# A nanobody against acyl carrier protein

The target was an acyl carrier protein from Bacteroidota, a small, acidic protein that holds growing fatty acid chains. All structures and binding outcomes here were computed; none was measured.

Target sequence: MSEIAEKVKAIIIDKLGVEASEVTPEASFTNDLGADSLDTVELIMEFEKEFNVSIPDDQAENIGTVGQAISYLEEHAK

Starting nanobody: QVQLVESGGGLVQPGGSLRLSCAASGFTLGDYNNYWVRQAPGKGPEWLSHMFAKNGRTKYTDSVKGRFTISRDNAKNTLYLQMNSLKPDDTAVYYCVAAEVDFRGKLYWGQGTQVTVSS

In silico complex, binder last:
């Protein structure tokens, strides 16, 4: 697991109160991990803060799974 | 018709306890993420506690952790907030909120109940 993936997983566990075993690349933030609209905004803000990136709203809408979040951050957090 | 009605607020002395209720009608409370939120005069809203629909897990903000307990009685379709060791800083209007578990999900708010902690 990459360093970015480890940090993303830790943020998700902290913010959504899920078990580490639930946080798989295929897991949907809403359908599998139970995020509501407030949880989603908070997650995006925390990713922006942790990785010093900007995630515009239109890009955030396309980040529906853990794997998609990791891929976006690996691409943009340099 | 979706409705949330808070009750149980009032005046209590510092160190006292109070139990808030939030009765839901028109929907099943346990299918939604549930929150307690308070707003003190001159301050922005403070999101105190979160109960997740998916697994029933709970989270608390640091200012109330260990003193406040969120719970739900599914048979009565009612959310509770047990507040112990109350402080004057806990004085606020307390709202319950039900959030659809969806990226663009709607939030439903109650009208709030006043809690005043003072001698």
């Amino acid at each position: 697991m990459s360093e970015i993936a480890e940090k993303v997983k830790a943020i998700i566990i902290d913010k959504l109160g899920v078990e580490a075993s639930e946080v798989t690349p295929e897991a949907s933030f809403t359908n599998d991990l139970g995020a509501d609209s407030l949880d989603t905004v908070e997650l995006i803000m925390e990713f922006e803060k942790e990785f010093n990136v900007s995630i515009p709203d239109d890009q955030a809408e396309n980040i529906g799974t853990v794997g998609q979040a990791i891929s976006y951050l690996e691409e943009h957090a340099k | 018709q979706v409705q949330l009605v808070e009750s149980g607020g009032g005046l209590v002395q510092p160190g006292g306890s109070l139990r808030l209720s939030c009765a839901a009608s028109g929907f099943t409370l346990g299918d939604y993420n549930n929150y307690w939120v308070r707003q003190a005069p001159g301050k922005g809203p403070e999101w105190l506690s979160h109960m997740f629909a998916k697994n029933g897990r709970t989270k608390y903000t640091d200012s109330v952790k260990g003193r406040f307990t969120i719970s739900r009685d599914n048979a009565k379709n009612t959310l509770y907030l047990q507040m112990n060791s109350l402080k004057p800083d806990d004085t606020a209007v307390y709202y319950c909120v039900a959030a659809e578990v969806d990226f663009r999900g709607k939030l439903y708010w109650g009208q709030g109940t006043q809690v005043t902690v003072s001698s």

Numbering runs sequentially along each chain rather than by an antibody scheme.

In the starting model, Asn33 and Tyr35 of CDR1 hydrogen-bonded to the target's Asp36, and Asn33 also reached Asp39 and the Gly34 backbone. Framework Trp47, Tyr35 and CDR3's Leu107 lay against the target's Leu38. CDR2 faced the target's Asp14–Glu19 stretch, with Phe52 on Leu16, while CDR3 ran past the target's Gly34, Ser37, Thr40 and Glu61. Each mutant was made from the running best and compared with it.

## 1. K59N and F103Y

With K59N in CDR2 and F103Y in CDR3, predicted binding was about the same. The shorter Asn59 lost lysine's hydrogen bond to the target's Asp14 backbone. Tyr103 rested on the target's Thr40 and Glu61 as phenylalanine had, its hydroxyl finding no partner. The starting design remained the running best.

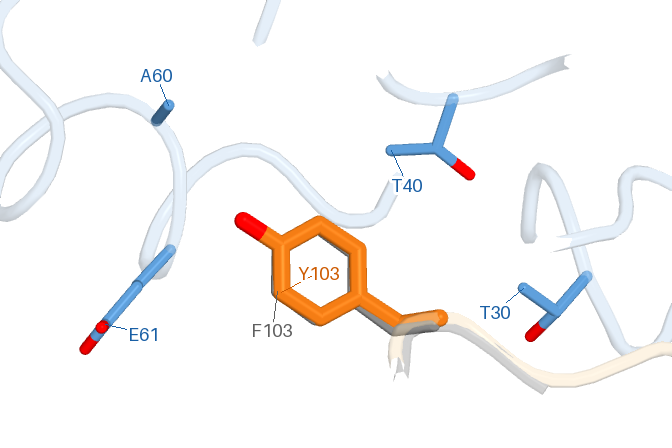
F103Y near the target's Thr40 and Glu61, with the old side chain gray, the new one orange and target residues blue. Dashes in these pictures mark polar contacts in a single prediction; the text follows the consensus of the predictions, so the two can differ.

## 2. R57I and D102S

The mutant carrying R57I and D102S was predicted to bind more tightly and became the running best. In CDR2, Ile57 gave up arginine's salt bridge to the target's Glu19 and hydrogen bond to the Gly17 backbone, while nearby Lys54 gained contact with the target's Val18 and Gly34. In CDR3, Ser102 kept the backbone-to-backbone hydrogen bond with the target's Ser37. Removing a negative charge near an acidic surface may have helped, but neither mutation was tested alone.

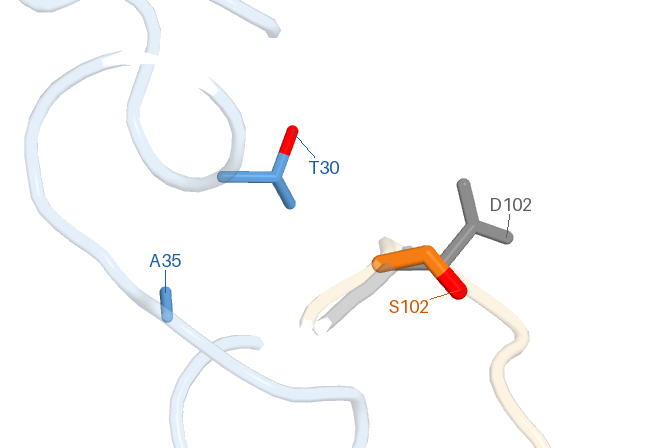
D102S near the target's Thr30 and Ala35.

## 3. H50K and A99K

H50K and A99K together were predicted to bind far more weakly, and were dropped. CDR2's His50 had grazed the target's Asp36 and Asp39, and CDR3's Ala99 had sat against Asp36. Lysines might seem to suit those acids, yet no reliable pose emerged, perhaps because the long side chains lacked room.

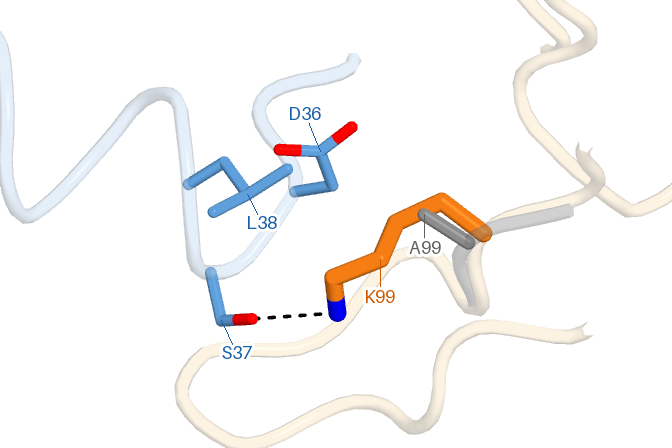
A99K beside the target's Asp36, Ser37 and Leu38.

## 4. S102G and F103L

Predicted binding was far weaker with S102G and F103L, which were discarded. Ser102 had bonded to the target's Ser37 through its backbone, and Phe103 had covered Thr40 and Glu61. The mutant could not be placed with confidence. Glycine may have loosened CDR3, or leucine may have covered too little surface.

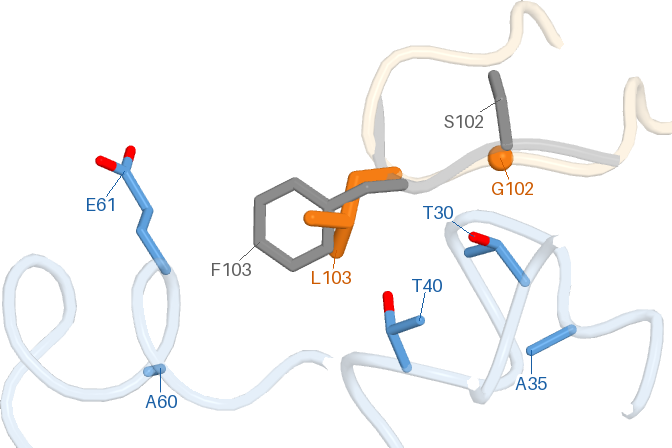
S102G and F103L near the target's Ala35, Thr40 and Glu61.

## 5. R104I and L107D

The CDR3 pair R104I and L107D was predicted to bind far more weakly, so the running best stood. Isoleucine could not replace Arg104's salt bridge with the target's Glu61, and aspartate put a charge where Leu107 had met the target's hydrophobic Leu38. Either could have contributed, and the model settled on no dependable pose.

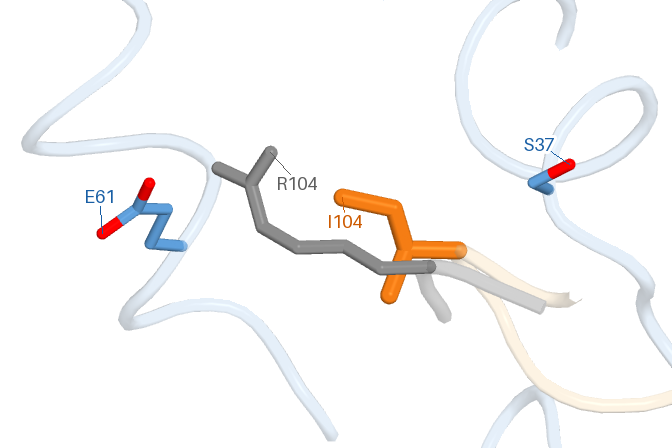
R104I, laid onto the earlier design's pose, near the target's Ser37 and Glu61.

## 6. F103R

F103R alone was predicted to bind more tightly and was carried forward. Arginine kept phenylalanine's packing against the target's Thr40 and Glu61 and added hydrogen bonds to the backbone of Ala60 and Ile63. Its long stem apparently stood in for the ring, while its tip could donate bonds to backbone carbonyls.

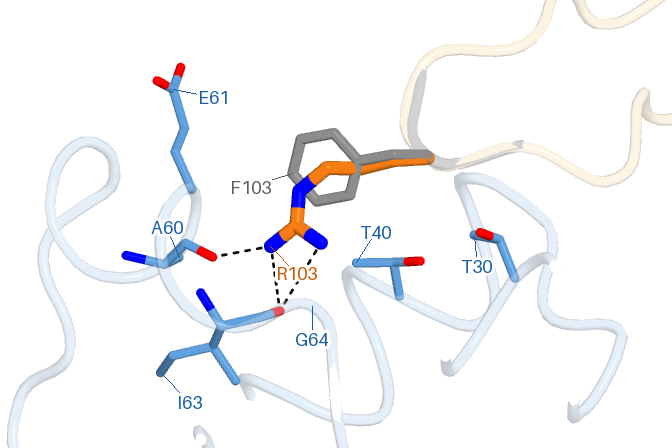
F103R among the target's Thr40, Ala60, Glu61 and Ile63.

## 7. N33F and V101I

Combining N33F with V101I gave far weaker predicted binding and no trustworthy pose, and neither was kept. Phenylalanine could not reproduce Asn33's hydrogen bonds to the target's Gly34, Asp36 and Asp39, a plausible cause. However, isoleucine also added bulk where CDR3's Val101 had touched the target's Gly34.

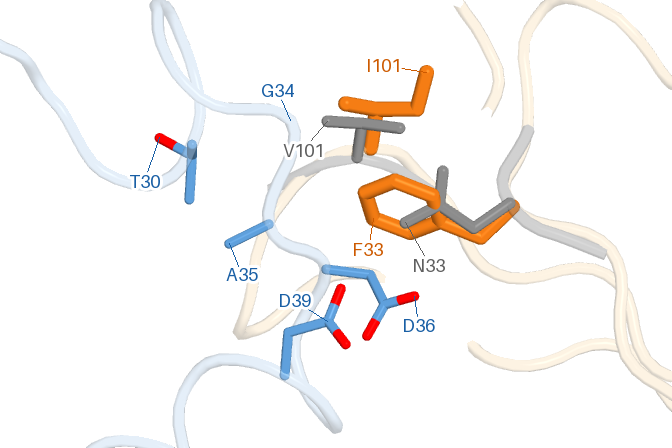
N33F and V101I, laid onto the earlier design's pose, near the target's Gly34, Asp36 and Asp39.

## 8. K54E and V101W

The K54E and V101W mutant was predicted to bind far more weakly and was set aside. In the running best, Lys54 formed a salt bridge with the target's Glu22, bonded to the Asp32 backbone and lay along Val18, Leu33 and Gly34. Glutamate could be repelled there, and tryptophan could crowd Val101's site on the target's Gly34. The mutant's placement was too uncertain to show either effect.

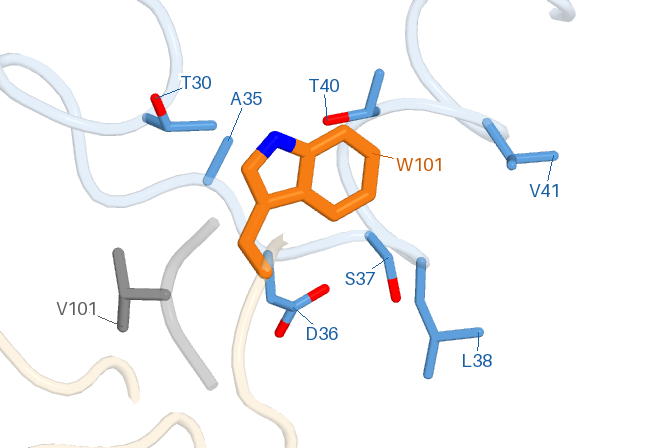
V101W, laid onto the earlier design's pose, near the target's Ala35, Asp36, Ser37 and Thr40.

## 9. S102T

S102T left predicted binding essentially unchanged, and serine stayed. Threonine made the same main-chain hydrogen bond to the target's Ser37, which likely explains why an extra methyl group mattered little.

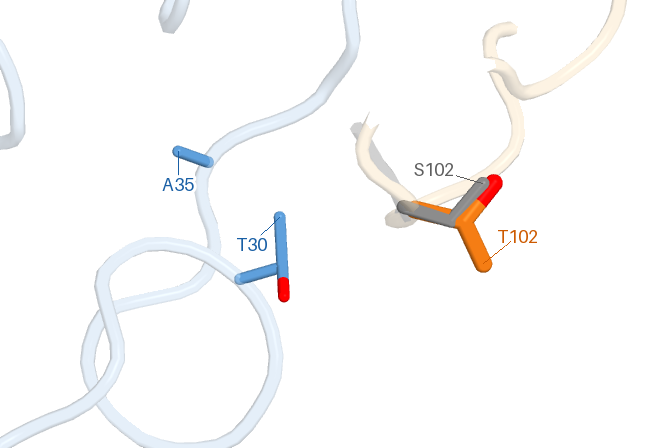
S102T near the target's Thr30 and Ala35.

## 10. Y35I and N55R

With Y35I and N55R, the nanobody was predicted to bind far more weakly, and both were dropped. Isoleucine lacked the hydroxyl and ring with which Tyr35 had engaged the target's Asp36 and Leu38. The much longer arginine replaced CDR2's Asn55, which had bonded to the target's Gly17 backbone. No convincing pose was found, and the effects could not be separated.

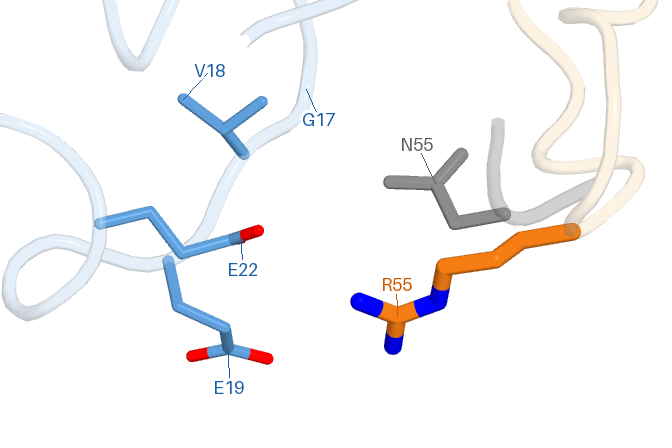
N55R, laid onto the earlier design's pose, near the target's Gly17, Glu19 and Glu22.

## 11. K59F and A99R

Far weaker binding was predicted for K59F with A99R, leaving the running best in place. Phenylalanine could not make Lys59's hydrogen bond to the target's Asp14 backbone, and arginine was far larger than the Ala99 that had rested on the target's Asp36. As in mutant 3, a long basic residue at 99 coincided with the loss of a reliable pose.

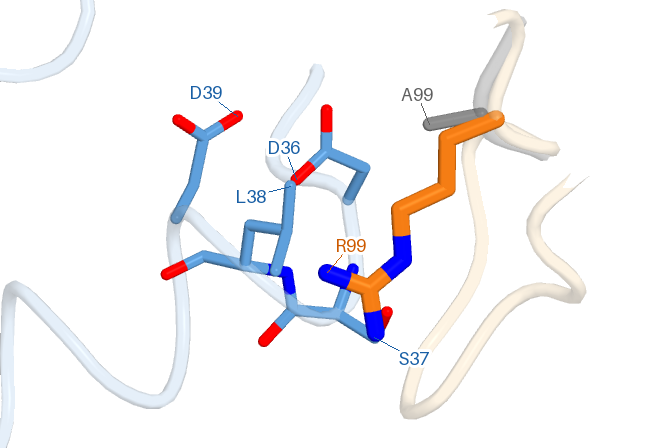
A99R, laid onto the earlier design's pose, beside the target's Asp36, Leu38 and Asp39.

## 12. G105A and L107I

G105A and L107I, both in CDR3, were predicted to bind far more weakly and were not retained. Ala105 only brushed the target's Ser37, as glycine had in the running best, and Ile107 still lay on the target's Leu38. The contacts did not explain the loss, though either mutation might have strained the loop.

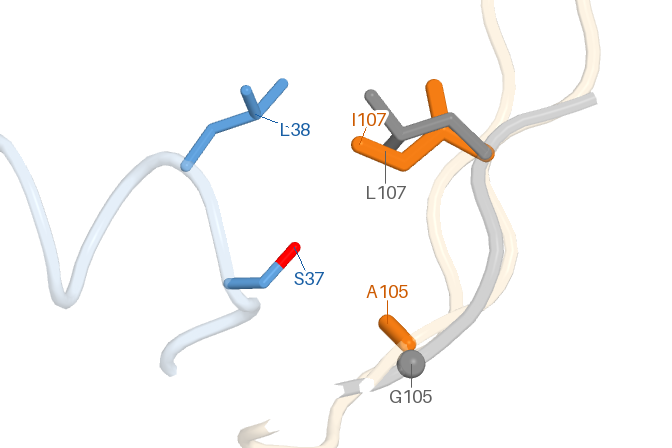
G105A and L107I near the target's Ser37 and Leu38.

## 13. K54M and V101S

Introducing K54M and V101S led to far weaker predicted binding, and the pair was discarded. Met54 still touched the target's Val18 and Leu33 but lost the Glu22 salt bridge, the Asp32 backbone bond and the Gly34 contact. Ser101 stayed on the target's Gly34 and added a bond to its backbone. Phe52 also gained the target's Lys15 and Gly17, and Lys59 a salt bridge to Asp14. Losing Lys54's charged tip may have outweighed these gains, though serine could have contributed.

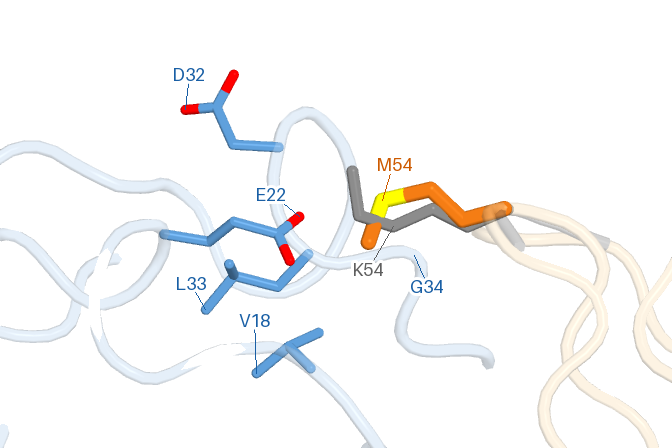
K54M among the target's Val18, Glu22, Asp32 and Leu33.

## 14. F52W and R104Y

F52W with R104Y was predicted to bind about as tightly as the running best, which was retained. Trp52 stayed on the target's Leu16 and added a hydrogen bond to Asp39. Tyr104 lost the salt bridge to the target's Glu61 and only skimmed that residue and Ser37. The effects may have cancelled, or both may have been small.

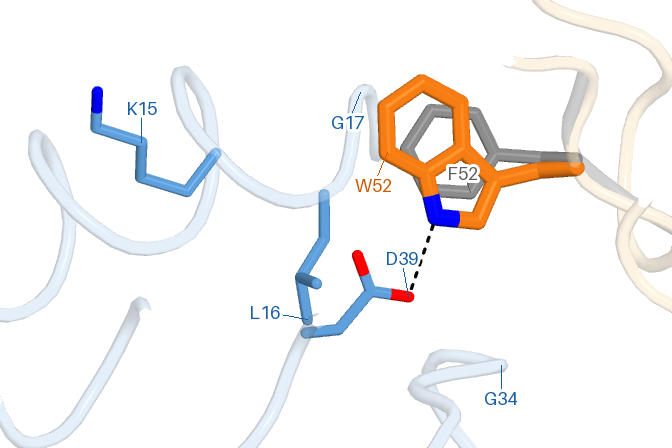
F52W near the target's Leu16 and Asp39.

## 15. K59F

On its own, K59F made no appreciable difference to predicted binding and was not adopted. The ring traded lysine's hydrogen bond to the target's Asp14 backbone for packing on Asp14 and Gly17. This tolerance pointed to A99R as the likely cause of the loss in mutant 11.

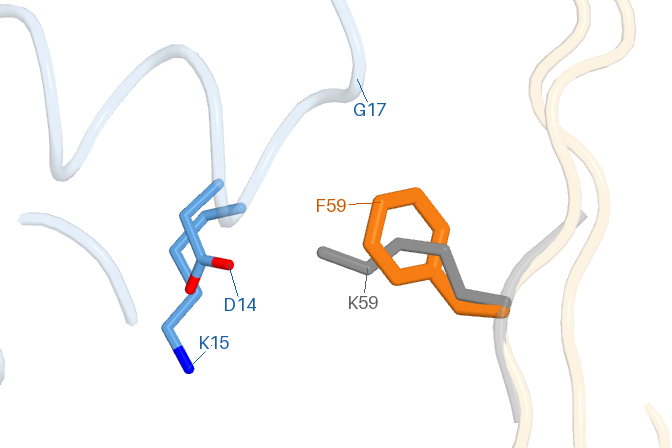
K59F beside the target's Asp14, Lys15 and Gly17.

## 16. I57Y and R104Y

Tighter binding was predicted for I57Y with R104Y, and this mutant became the running best. Ile57 had scarcely reached the target's Gly17, whereas Tyr57 lay across both Leu16 and Gly17. Phe52 gained contact with the target's Asp39, and Lys59 shifted its bond from the target's Asp14 backbone to that of Lys15. Tyr104 again gave up the salt bridge to the target's Glu61. The broad ring at 57 was a plausible source of the gain, but it was not tested alone.

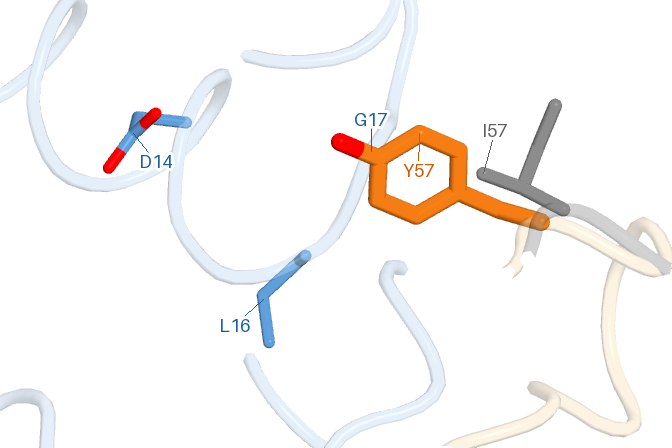
I57Y beside the target's Asp14, Leu16 and Gly17.

## 17. Y57I and A99L

The Y57I and A99L mutant was predicted to bind far more weakly and was dropped. It removed the ring from the target's Leu16 and Gly17 and enlarged the side chain facing the target's Asp36. Earlier designs had docked with Ile57, so the lack of a credible pose suggested crowding at 99, this time without a charge.

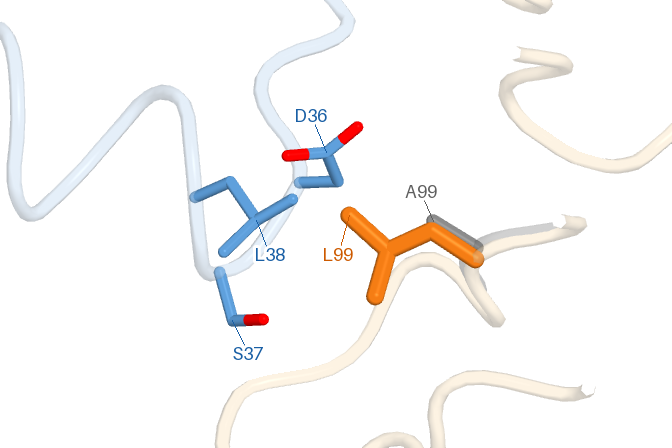
A99L, laid onto the earlier design's pose, beside the target's Asp36, Ser37 and Leu38.

## 18. N33Q and R103T

N33Q and R103T made predicted binding far weaker, and neither was carried forward. Gln33 still bonded to the target's Asp36 and Asp39 but lost the Gly34 backbone. Thr103 touched the target's Thr40 but made no bonds to Ala60 or Ile63. Phe52 also left the target's Asp39, Lys54 lost its packing on Asp32, and Lys59's bond returned from Lys15 to Asp14. Both mutations removed bonds to the target's backbone, so either may have mattered.

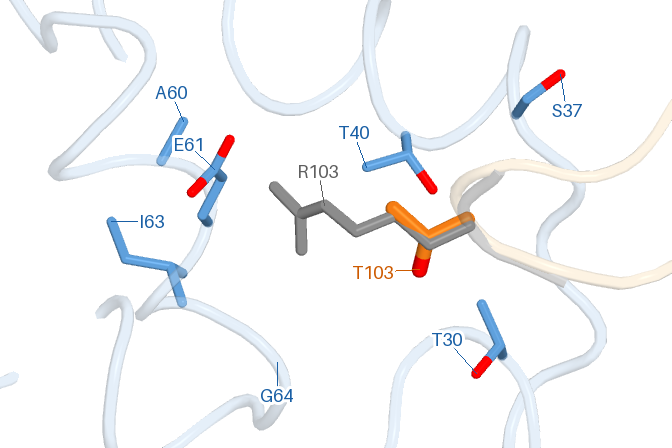
R103T near the target's Thr40, Ala60 and Ile63.

## 19. Y35H and Y57H

With Y35H and Y57H, the mutant was predicted to bind far more weakly, and the running best stood. His35 kept the hydrogen bond to the target's Asp36 and the contact with Leu38, but no longer packed on Asp36. His57 touched the target's Gly17 but lost Leu16. The smaller, more polar rings probably covered these surfaces less well.

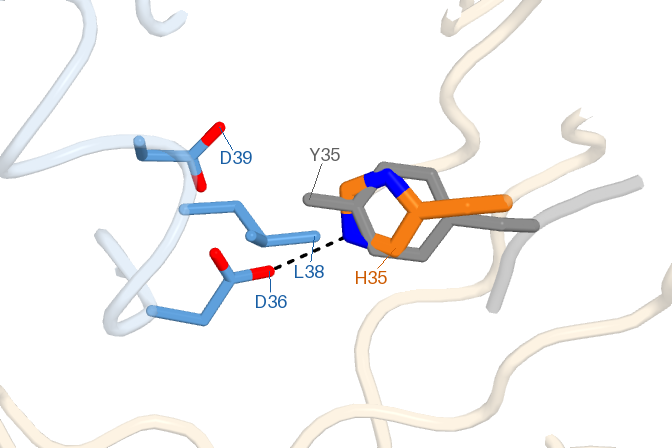
Y35H beside the target's Asp36, Leu38 and Asp39.

## The overall best design

Mutant 16 was the overall best, carrying R57Y, D102S, F103R and R104Y relative to the start. It was predicted to bind far more tightly than the starting design, with a confidently modelled interface.

Final nanobody: QVQLVESGGGLVQPGGSLRLSCAASGFTLGDYNNYWVRQAPGKGPEWLSHMFAKNGYTKYTDSVKGRFTISRDNAKNTLYLQMNSLKPDDTAVYYCVAAEVSRYGKLYWGQGTQVTVSS

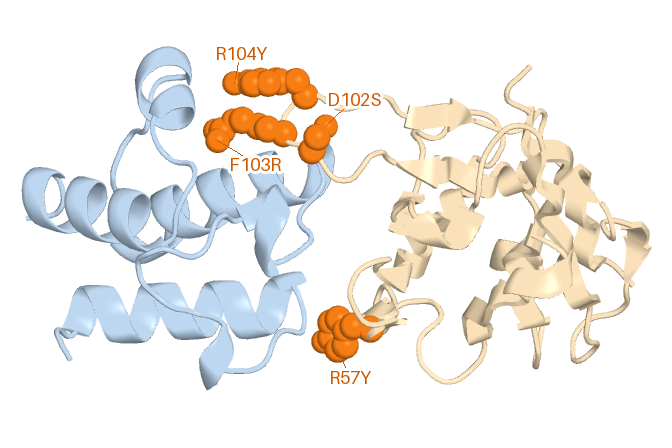
The whole final complex, with the target pale blue, the nanobody pale orange and side chains that differ from the start as orange spheres.

## What this target wants from a binder

The predictions favored a close fit around the target's Gly34–Asp39 stretch. The nanobody's Asn33 and Tyr35 supplied hydrogen bonds there, Val101 rested on the target's Gly34, and Trp47 and Leu107 gave Leu38 hydrophobic partners. A small neutral residue, serine or threonine, suited position 102, whose backbone paired with the target's Ser37.

On one flank, the models favored arginine at 103, reaching the target's Ala60 and Ile63 backbone, the only gain traced to a single mutation. On the other, they favored Lys54 beside the target's Glu22 and aromatic rings at 52 and 57 over Leu16. Position 59 was tolerant, and the salt bridges from 57 and 104 appeared dispensable.

The predictions argued against enlarging Ala99, even with a positive charge that might complement the target's Asp36. Every mutant altering nanobody position 33, 35, 54, 101, 105 or 107 was also predicted to bind far more weakly, although these mutations always came in pairs, leaving individual effects uncertain. On this acidic target, positive charge seemed to help only where the side chain had room and a partner within reach.